# A nanobody on the surface of a cupin domain

The surface covered by this nanobody was part strand and part loop, with hydrophobic side chains lying among charged ones. It belonged to a cupin type-2 domain-containing protein from Thermotogota.

Target sequence: MKKVNMKELPVIFQKEGIKAKRIYDREAAQANIITIEPGYTLPLHTVPVDIFMFVLEGKGRFTIGDECFELTKHELIEGPKDVPHGIENTGNDPLKVLVVKTPRG

Starting nanobody (VHH): QVQLQESGGGLVQAGDSLRLSCTTSGSISRYSGIGWFRQAPGEEREFGASITNTGIIIYADSVKGRFTISRDNAKNTVYLQMNSLKAEDTAVYYCAALRDLLSVLSSDIDYWGQGTQVTVSS

A model of the two together, with the target as the first chain:
């Protein structure tokens, strides 16, 4: 059993204003913190399991299939399995989103 | 199940180009794309490049600007065009089925090809 501080974890993914840190990785669930700088978009992509996304900081436009939703701090949205989703930072500060896959896949 | 077959490896000189191919078969509906990883002698497999089913392309910093990934859906094939090759690019190159956009660690991969050797002489 060990405590994890995300500040001490490595960035595992980085592309043009988008970073990810993996904070939990077990068969039952995988959790990543995605940081998106102002004006950048995590483009539409699919995941083969259901996910949920929870805004930790900032605000953004979340696209799920053909629908768009504006979310800000402490709001949650689900991403159904195999439905394209994307995240645009619409604010002036970094957008931080907790993204959880259950199961890890 | 997904099956992956690499081809196009070989021995080249520094500065040369080489194109690798990854042909896929089986059900790909569970997977979000195809990636290339590479393994130098004595090292772990490291991410090189990927392309998702929706066309998102990601490169590792070590290959950005020199390598280009592309897809021909009619042939079920993903290509890795490697330009300006360096001795440090010497590795076995593996094609991999990606679970999602963030499948950038070898531990994220269930299905690998058999690998194709690329050797760059200096």
């Amino acid at each position: 059993m060990k405590k994890v501080n995300m500040k001490e974890l490595p960035v595992i993914f980085q592309k043009e204003g988008i970073k990810a840190k993996r904070i939990y990785d077990r068969e039952a669930a995988q959790a990543n913190i995605i940081t998106i700088e102002p004006g950048y978009t995590l483009p539409l992509h699919t995941v083969p399991v259901d996910i949920f996304m929870f805004v930790l900081e900032g605000k953004g436009r979340f696209t799920i299939g053909d629908e768009c939703f504006e979310l800000t701090k402490h709001e949650l949205i689900e991403g159904p399995k195999d439905v394209p989703h994307g995240i645009e930072n619409t604010g002036n500060d970094p957008l931080k989103v907790l993204v959880v896959k259950t199961p890890r896949g | 199940q997904v099956q992956l077959q690499e081809s196009g490896g070989g021995l080249v000189q520094a500065g040369d180009s080489l194109r690798l191919s990854c042909t896929t078969s089986g059900s790909i509906s569970r997977y979000s794309g195809i990636g290339w990883f590479r393994q130098a002698p004595g090292e772990e497999r490291e991410f090189g490049a990927s392309i998702t089913n929706t066309g998102i392309i990601i490169y590792a910093d070590s290959v950005k600007g020199r390598f280009t990934i592309s897809r021909d859906n009619a042939k079920n094939t993903v290509y890795l065009q490697m330009n300006s090759l360096k001795a440090e690019d010497t590795a076995v190159y593996y094609c991999a089925a990606l679970r999602d956009l963030l499948s950038v660690l070898s531990s994220d991969i269930d299905y690998w090809g058999q690998g194709t050797q690329v050797t760059v002489s200096s």

The binder's CDR2 and CDR3 loops made most of the contacts. Numbering runs sequentially along each chain rather than by an antibody scheme. All structures were computed, and every outcome was inferred from them, with nothing measured. Each candidate carried one binder edit and was compared with the template, the best design up to that point.

## 1. D100A

Asp100 in CDR3 formed a salt bridge with target Lys101. Replacing it with alanine was predicted to diminish binding sharply. No reliable pose emerged, suggesting that the charge pair helped anchor the loop.

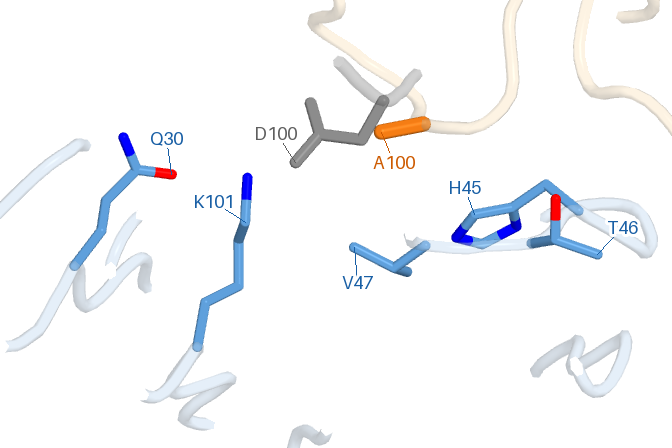
D100A near target Gln30, His45, Thr46, Val47 and Lys101, with the old side chain gray, the new one orange and target residues blue. These views use one predicted model apiece and draw its polar contacts as dashes; the text follows the consensus of the predictions, so the two can differ.

## 2. V104T

Val104 in CDR3 only grazed target Ile12 and Phe13. With threonine there, the modelled interface improved, and this candidate became the template. Thr104 packed against Ile12 and hydrogen-bonded to its backbone, probably because threonine adds a hydroxyl while keeping valine's shape.

Elsewhere, binder Ile56 gained contact with target Lys15, and binder Leu105 with Ile12. Binder Ser32 lost its hydrogen bond to the backbone of target Thr46, and binder Leu101 its contact with target Leu42.

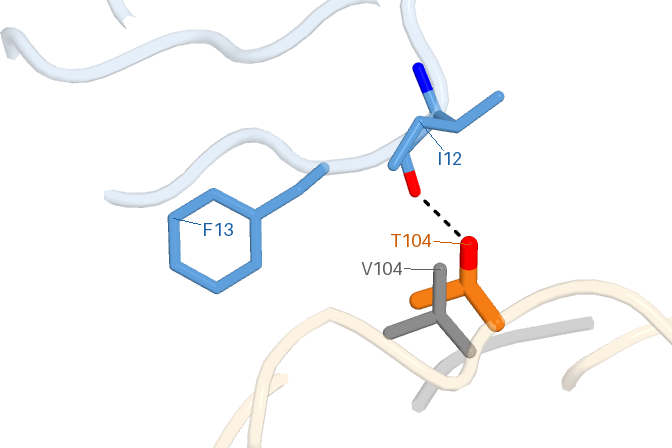
V104T beside target Ile12 and Phe13.

## 3. S106A

Ser106 in CDR3 had no lasting contact with the target. The predicted effect of alanine was neutral, and the template was kept. Alanine made no steady contact either, so the hydroxyl seemed dispensable.

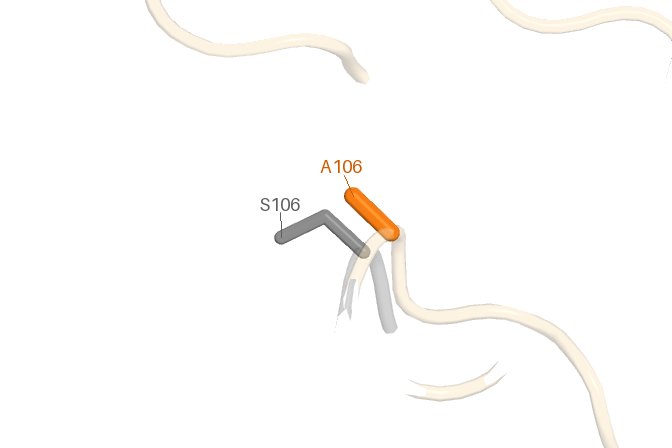
S106A, with no target residue close enough to draw.

## 4. T54H

In the template, Thr54 of CDR2 lightly brushed target Leu44 and His45. Histidine left predicted binding about the same and was not adopted. Its ring packed against target His45 and Thr46, and binder Ile56 also reached His45, but the extra contact brought no evident benefit.

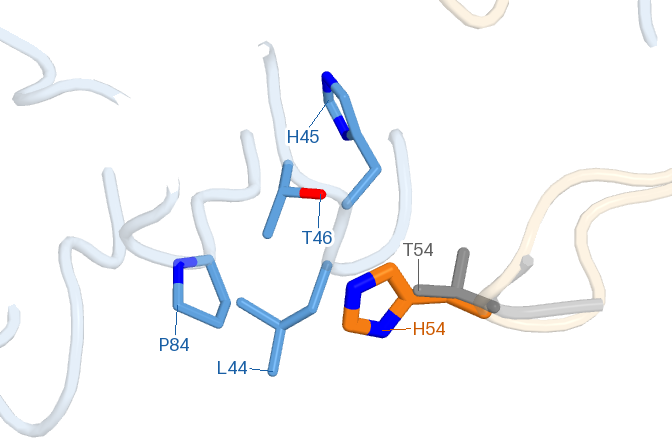
T54H with target Leu44, His45, Thr46 and Pro84.

## 5. R99D

Arg99 in CDR3 lay near target Arg104, a pairing of like charges. The candidate with aspartate was predicted to bind far more weakly. Asp99 packed against target Pro48, and binder Asp100 against target Val47, but no salt bridge to Arg104 appeared. Arginine may have supported the loop in a way that outweighed any repulsion.

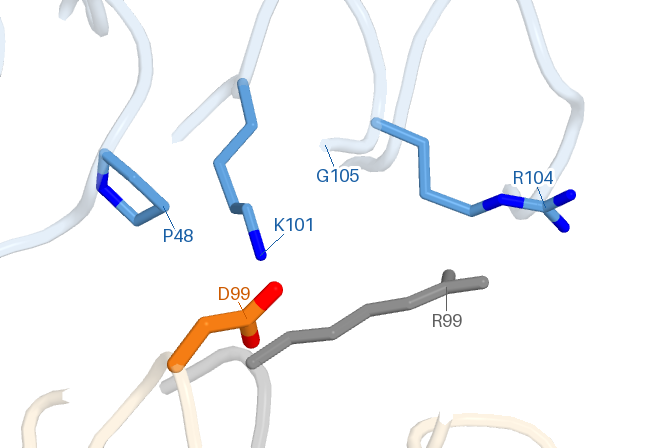
R99D among target Pro48, Lys101, Arg104 and Gly105.

## 6. T104M

Binder Thr104 rested on target Ile12 and hydrogen-bonded to its backbone. With methionine, the modelled interface deteriorated. Met104 packed against target Phe13 instead, and it had no hydroxyl to keep the bond. That loss apparently outweighed two gains: a hydrogen bond from binder Thr54 to the backbone of target Leu44, and packing of binder Leu101 against target Leu42.

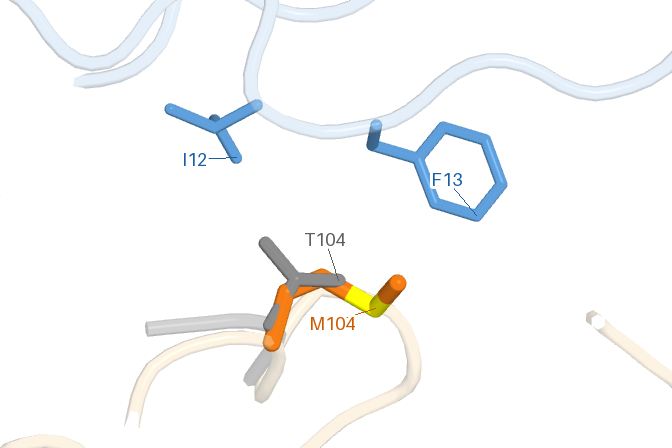
T104M next to target Ile12 and Phe13.

## 7. I57T

Ile57 in CDR2 hydrogen-bonded through its backbone to target Lys15. Threonine was predicted to boost binding, and the edit joined V104T in the template. The backbone bond persisted, while binder Thr54 gained a hydrogen bond to the backbone of target Leu44. The smaller, more polar side chain may have let CDR2 settle better, though its own contacts did not explain the gain.

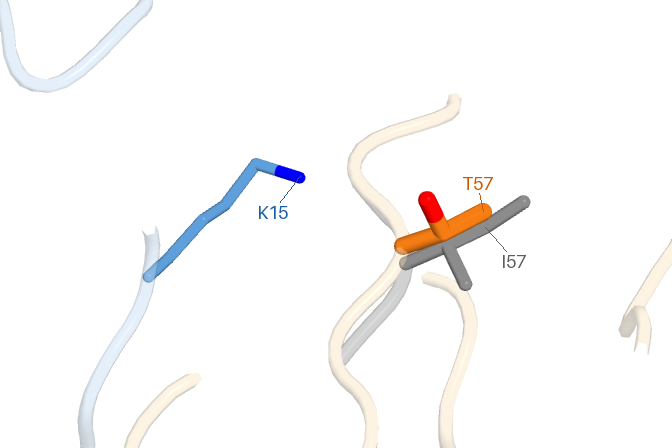
I57T alongside target Lys15.

## 8. L102I

Leu102 in CDR3 packed against target Phe13, Ala20 and Asn32, and its backbone hydrogen-bonded to target Arg22. The predicted effect of isoleucine was strongly negative. Ile102 kept Phe13 and Asn32 but lost both Ala20 and the hydrogen bond. Isoleucine branches closer to the backbone than leucine, so the site probably depended on shape as well as hydrophobicity.

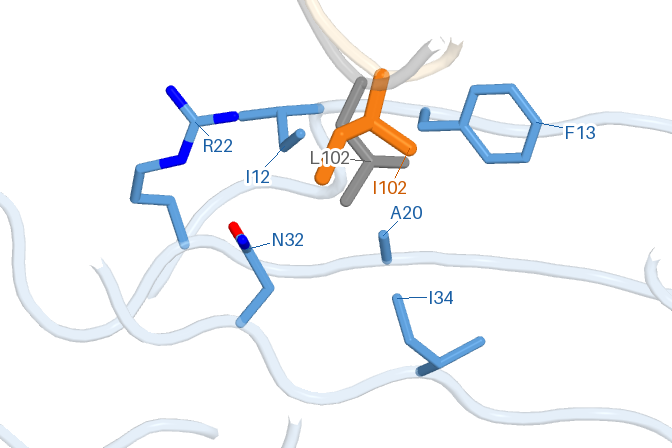
L102I with target Ile12, Phe13, Ala20, Arg22, Asn32 and Ile34.

## 9. R99G

This edit removed the side chain of binder Arg99, which sat near the positive charge of target Arg104. It was predicted to diminish binding. Gly99 made only glancing contact with target Pro48. As with aspartate, relieving the like-charge pairing did not help, again suggesting a structural role for arginine.

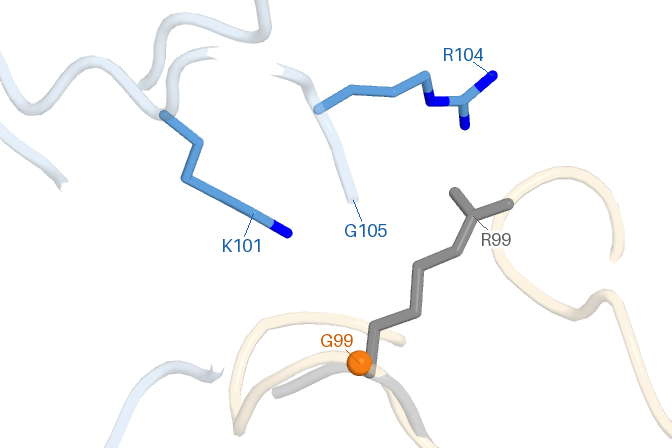
R99G near target Lys101, Arg104 and Gly105.

## 10. L101Y

Leu101 in CDR3 lay against target Phe13 and His45. When it became tyrosine, the modelled interface deteriorated markedly. Tyr101 kept both contacts and added target Leu42, but binder Ile56 lost its packing against target Lys15. The rigid, polar-tipped ring may have fitted poorly enough to shift the neighbouring loop.

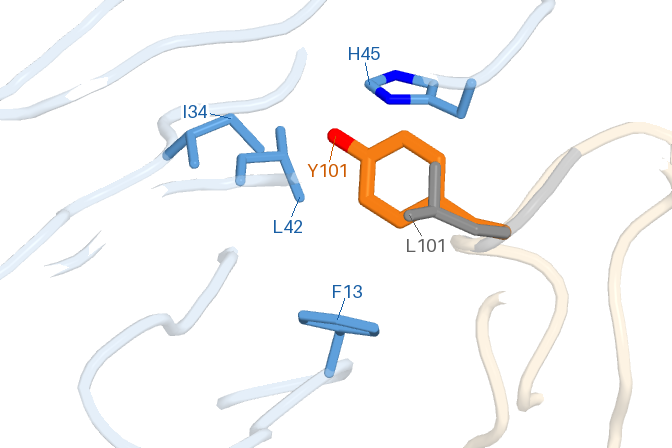
L101Y among target Phe13, Ile34, Leu42 and His45.

## 11. L105K

Leu105 in CDR3 packed against target Ile12. The lysine candidate was predicted to bind much more weakly, and it could not be placed on the target with confidence. A likely reason was the exchange of a hydrophobic contact for a positive charge near target Arg22.

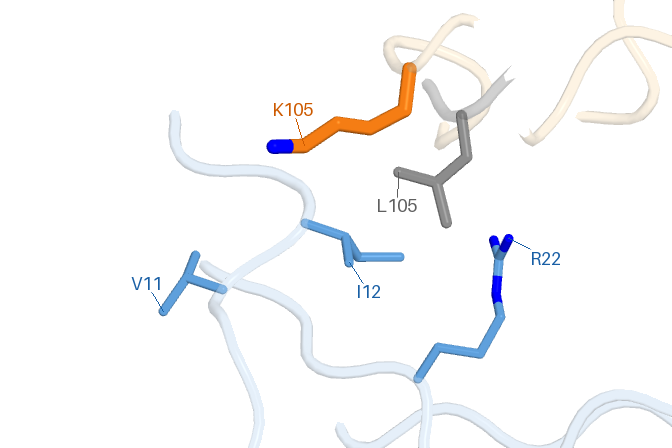
L105K with target Val11, Ile12 and Arg22.

## 12. T104A

Binder Thr104, which supplied packing and a hydrogen bond at target Ile12, was trimmed to alanine. The predicted effect was heavily negative, and the pose became uncertain. Alanine lacks both the hydroxyl and the bulk of threonine. Together with valine and methionine, it suggested that the site favored a compact, branched hydrogen-bond donor.

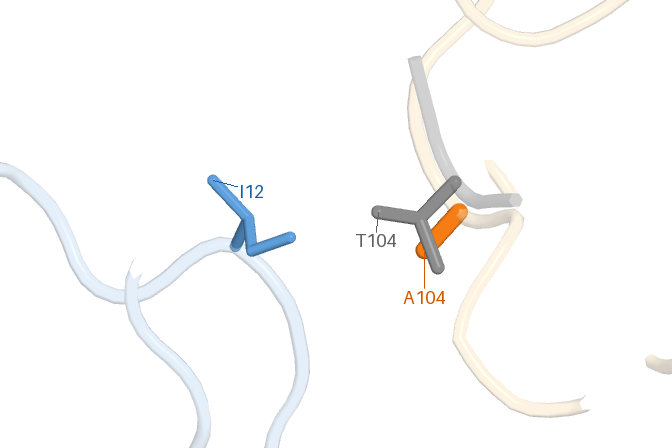
T104A beside target Ile12.

## 13. R30I

Arg30 in CDR1 just skimmed target Pro48. With isoleucine, the candidate was predicted to bind more weakly. Ile30 had no consistent target contact, but losing so faint a touch hardly explained the decline.

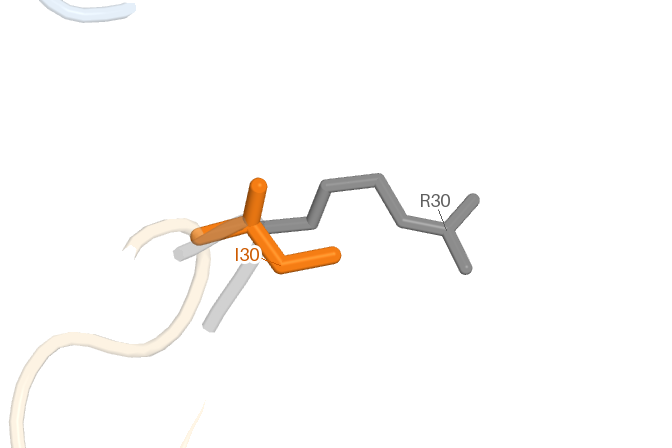
R30I, with no target residue within drawing range.

## 14. L102R

Binder Leu102 sat against target Phe13, Ala20 and Asn32, with its backbone bonded to target Arg22. Arginine was predicted to diminish binding severely, and no dependable pose was found. A long, charged side chain probably could not fit a largely hydrophobic site that had not even accommodated isoleucine well.

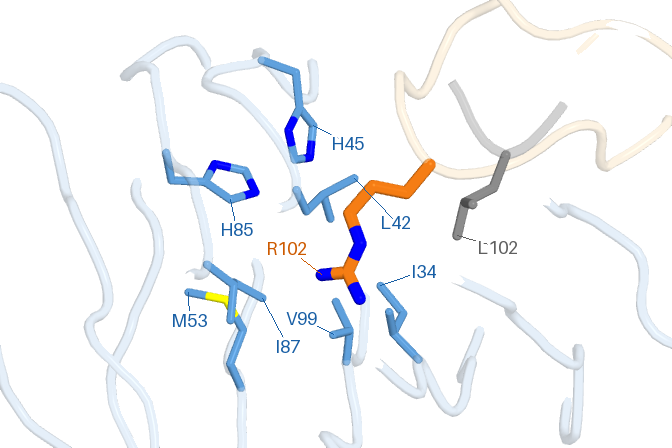
L102R laid onto the template's pose, near target Ile34, Leu42, His45, Met53, His85, Ile87 and Val99.

## 15. I56V

Ile56 in CDR2 packed against target Lys15 and Pro43. The valine candidate was predicted to bind more tightly and became the template, carrying V104T and I57T with it. Val56 kept both contacts, and binder Thr54 gained packing against target His45. Removing one carbon may have let the loop sit closer.

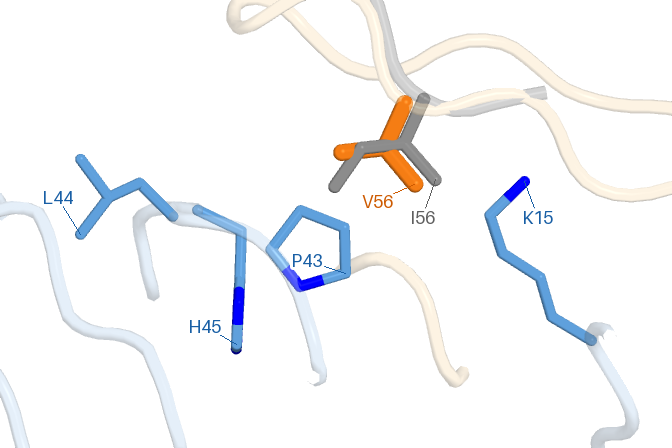
I56V with target Lys15, Pro43, Leu44 and His45.

## 16. S106A

Binder Ser106, still without a steady target partner, was changed to alanine in the updated template. The modelled interface was essentially unchanged, and serine stayed. Ala106 again formed no lasting contact, consistent with a position outside the interface.

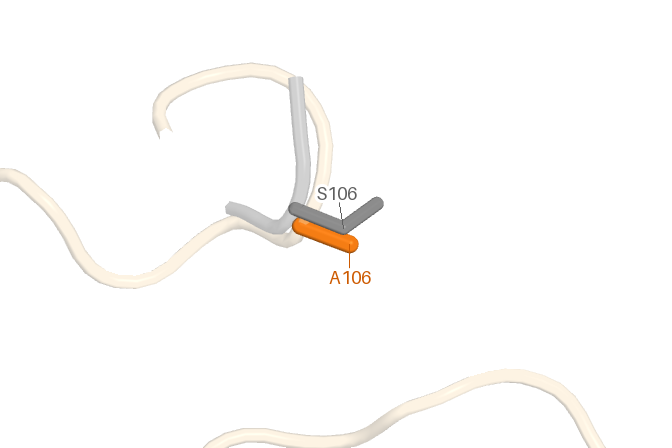
S106A, with no target residue near enough to show.

## 17. L101H

Histidine replaced binder Leu101, which packed against target Phe13 and His45. The predicted effect was strongly negative, with no trustworthy pose from which to read contacts. Like tyrosine, histidine brought a flat ring with polar atoms to a site that seemed to prefer an aliphatic side chain.

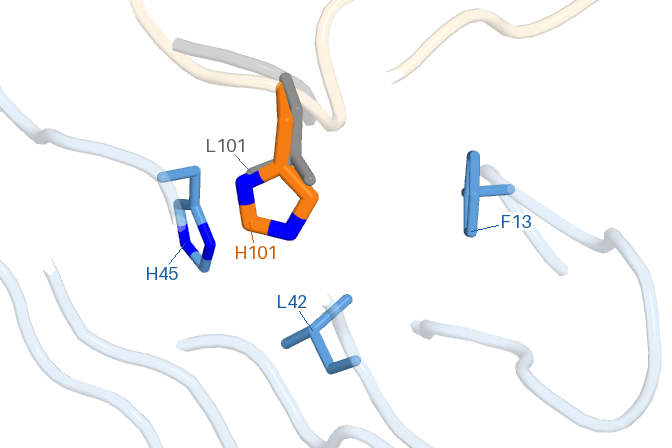
L101H beside target Phe13, Leu42 and His45.

## 18. R30P

Binder Arg30, in marginal contact with target Pro48, was changed to proline. Predicted binding stayed about level, so the template stood. Pro30 packed against Pro48, perhaps making up for whatever arginine had contributed, which isoleucine had not done.

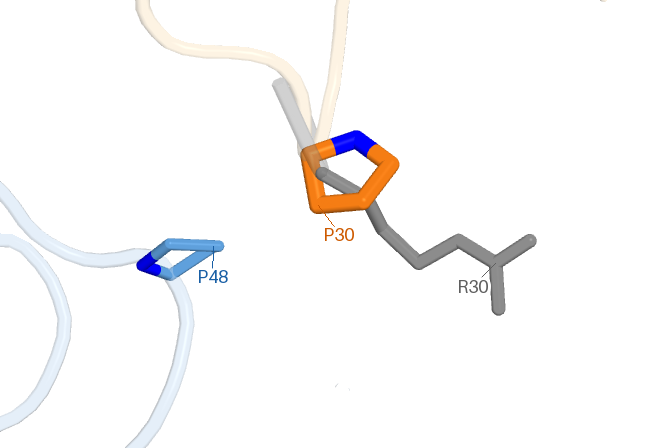
R30P next to target Pro48.

## 19. R99V

Binder Arg99 remained near target Arg104 and, in this template, also packed against target Gly105. With valine, the modelled interface deteriorated greatly, and the pose could not be assigned with confidence. Aspartate, glycine and valine all lack arginine's reach and charge, either of which may have mattered.

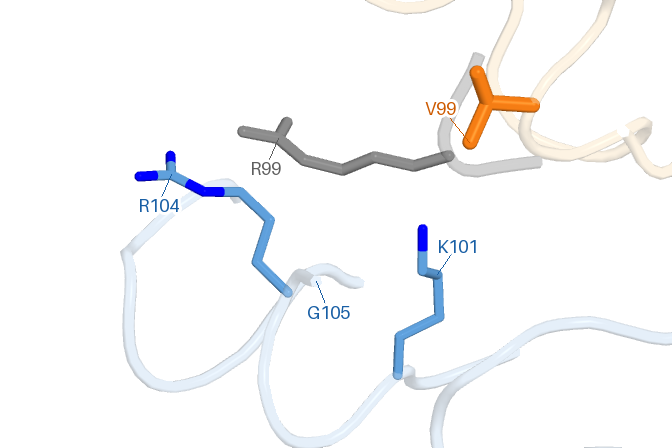
R99V near target Lys101, Arg104 and Gly105.

## The resulting design

The best design combined I56V, I57T and V104T. It was predicted to bind far more tightly than the starting nanobody, and its interface was modelled with confidence.

Final sequence: QVQLQESGGGLVQAGDSLRLSCTTSGSISRYSGIGWFRQAPGEEREFGASITNTGVTIYADSVKGRFTISRDNAKNTVYLQMNSLKAEDTAVYYCAALRDLLSTLSSDIDYWGQGTQVTVSS

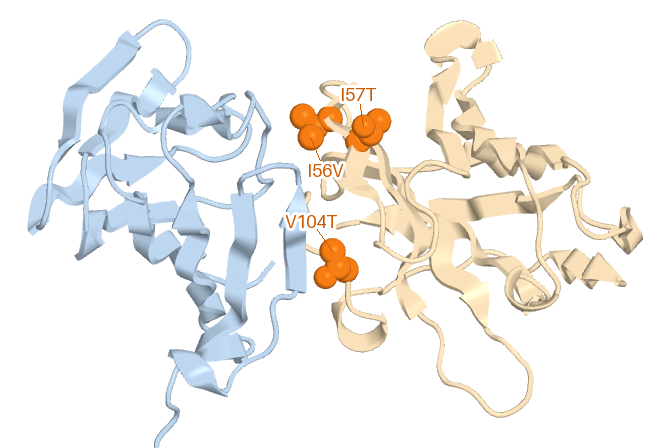
The whole final complex, with the target pale blue, the binder pale orange and the side chains that differ from the start as orange spheres.

## What this target wanted from a binder

The predictions favored a closely fitted CDR3. Binder Leu101 and Leu102 covered target Phe13, while binder Leu105 and Thr104 met target Ile12 through packing and a hydrogen bond to its backbone, respectively. Binder Asp100 paired with target Lys101, and binder Arg99 was preferred despite the like charge nearby. Binder Asp108 formed a salt bridge with target Arg22, and binder Ile58 packed against Phe13, but neither was varied.

In CDR2, the predictions favored modest side chains: valine at 56 against target Lys15 and Pro43, and threonine at 57. Binder positions 54 and 106 tolerated the edits tried, and position 30 accepted proline but fared worse with isoleucine.

The changes to avoid in the binder, by these predictions, were polar rings at 101, altered branching at 102, positive charges at 102 or 105, shorter side chains at 99, and loss of the carboxylate at 100 or the threonine at 104. The predicted gains came from small edits that kept each side chain's branched shape, whereas added contacts alone did not ensure a better design.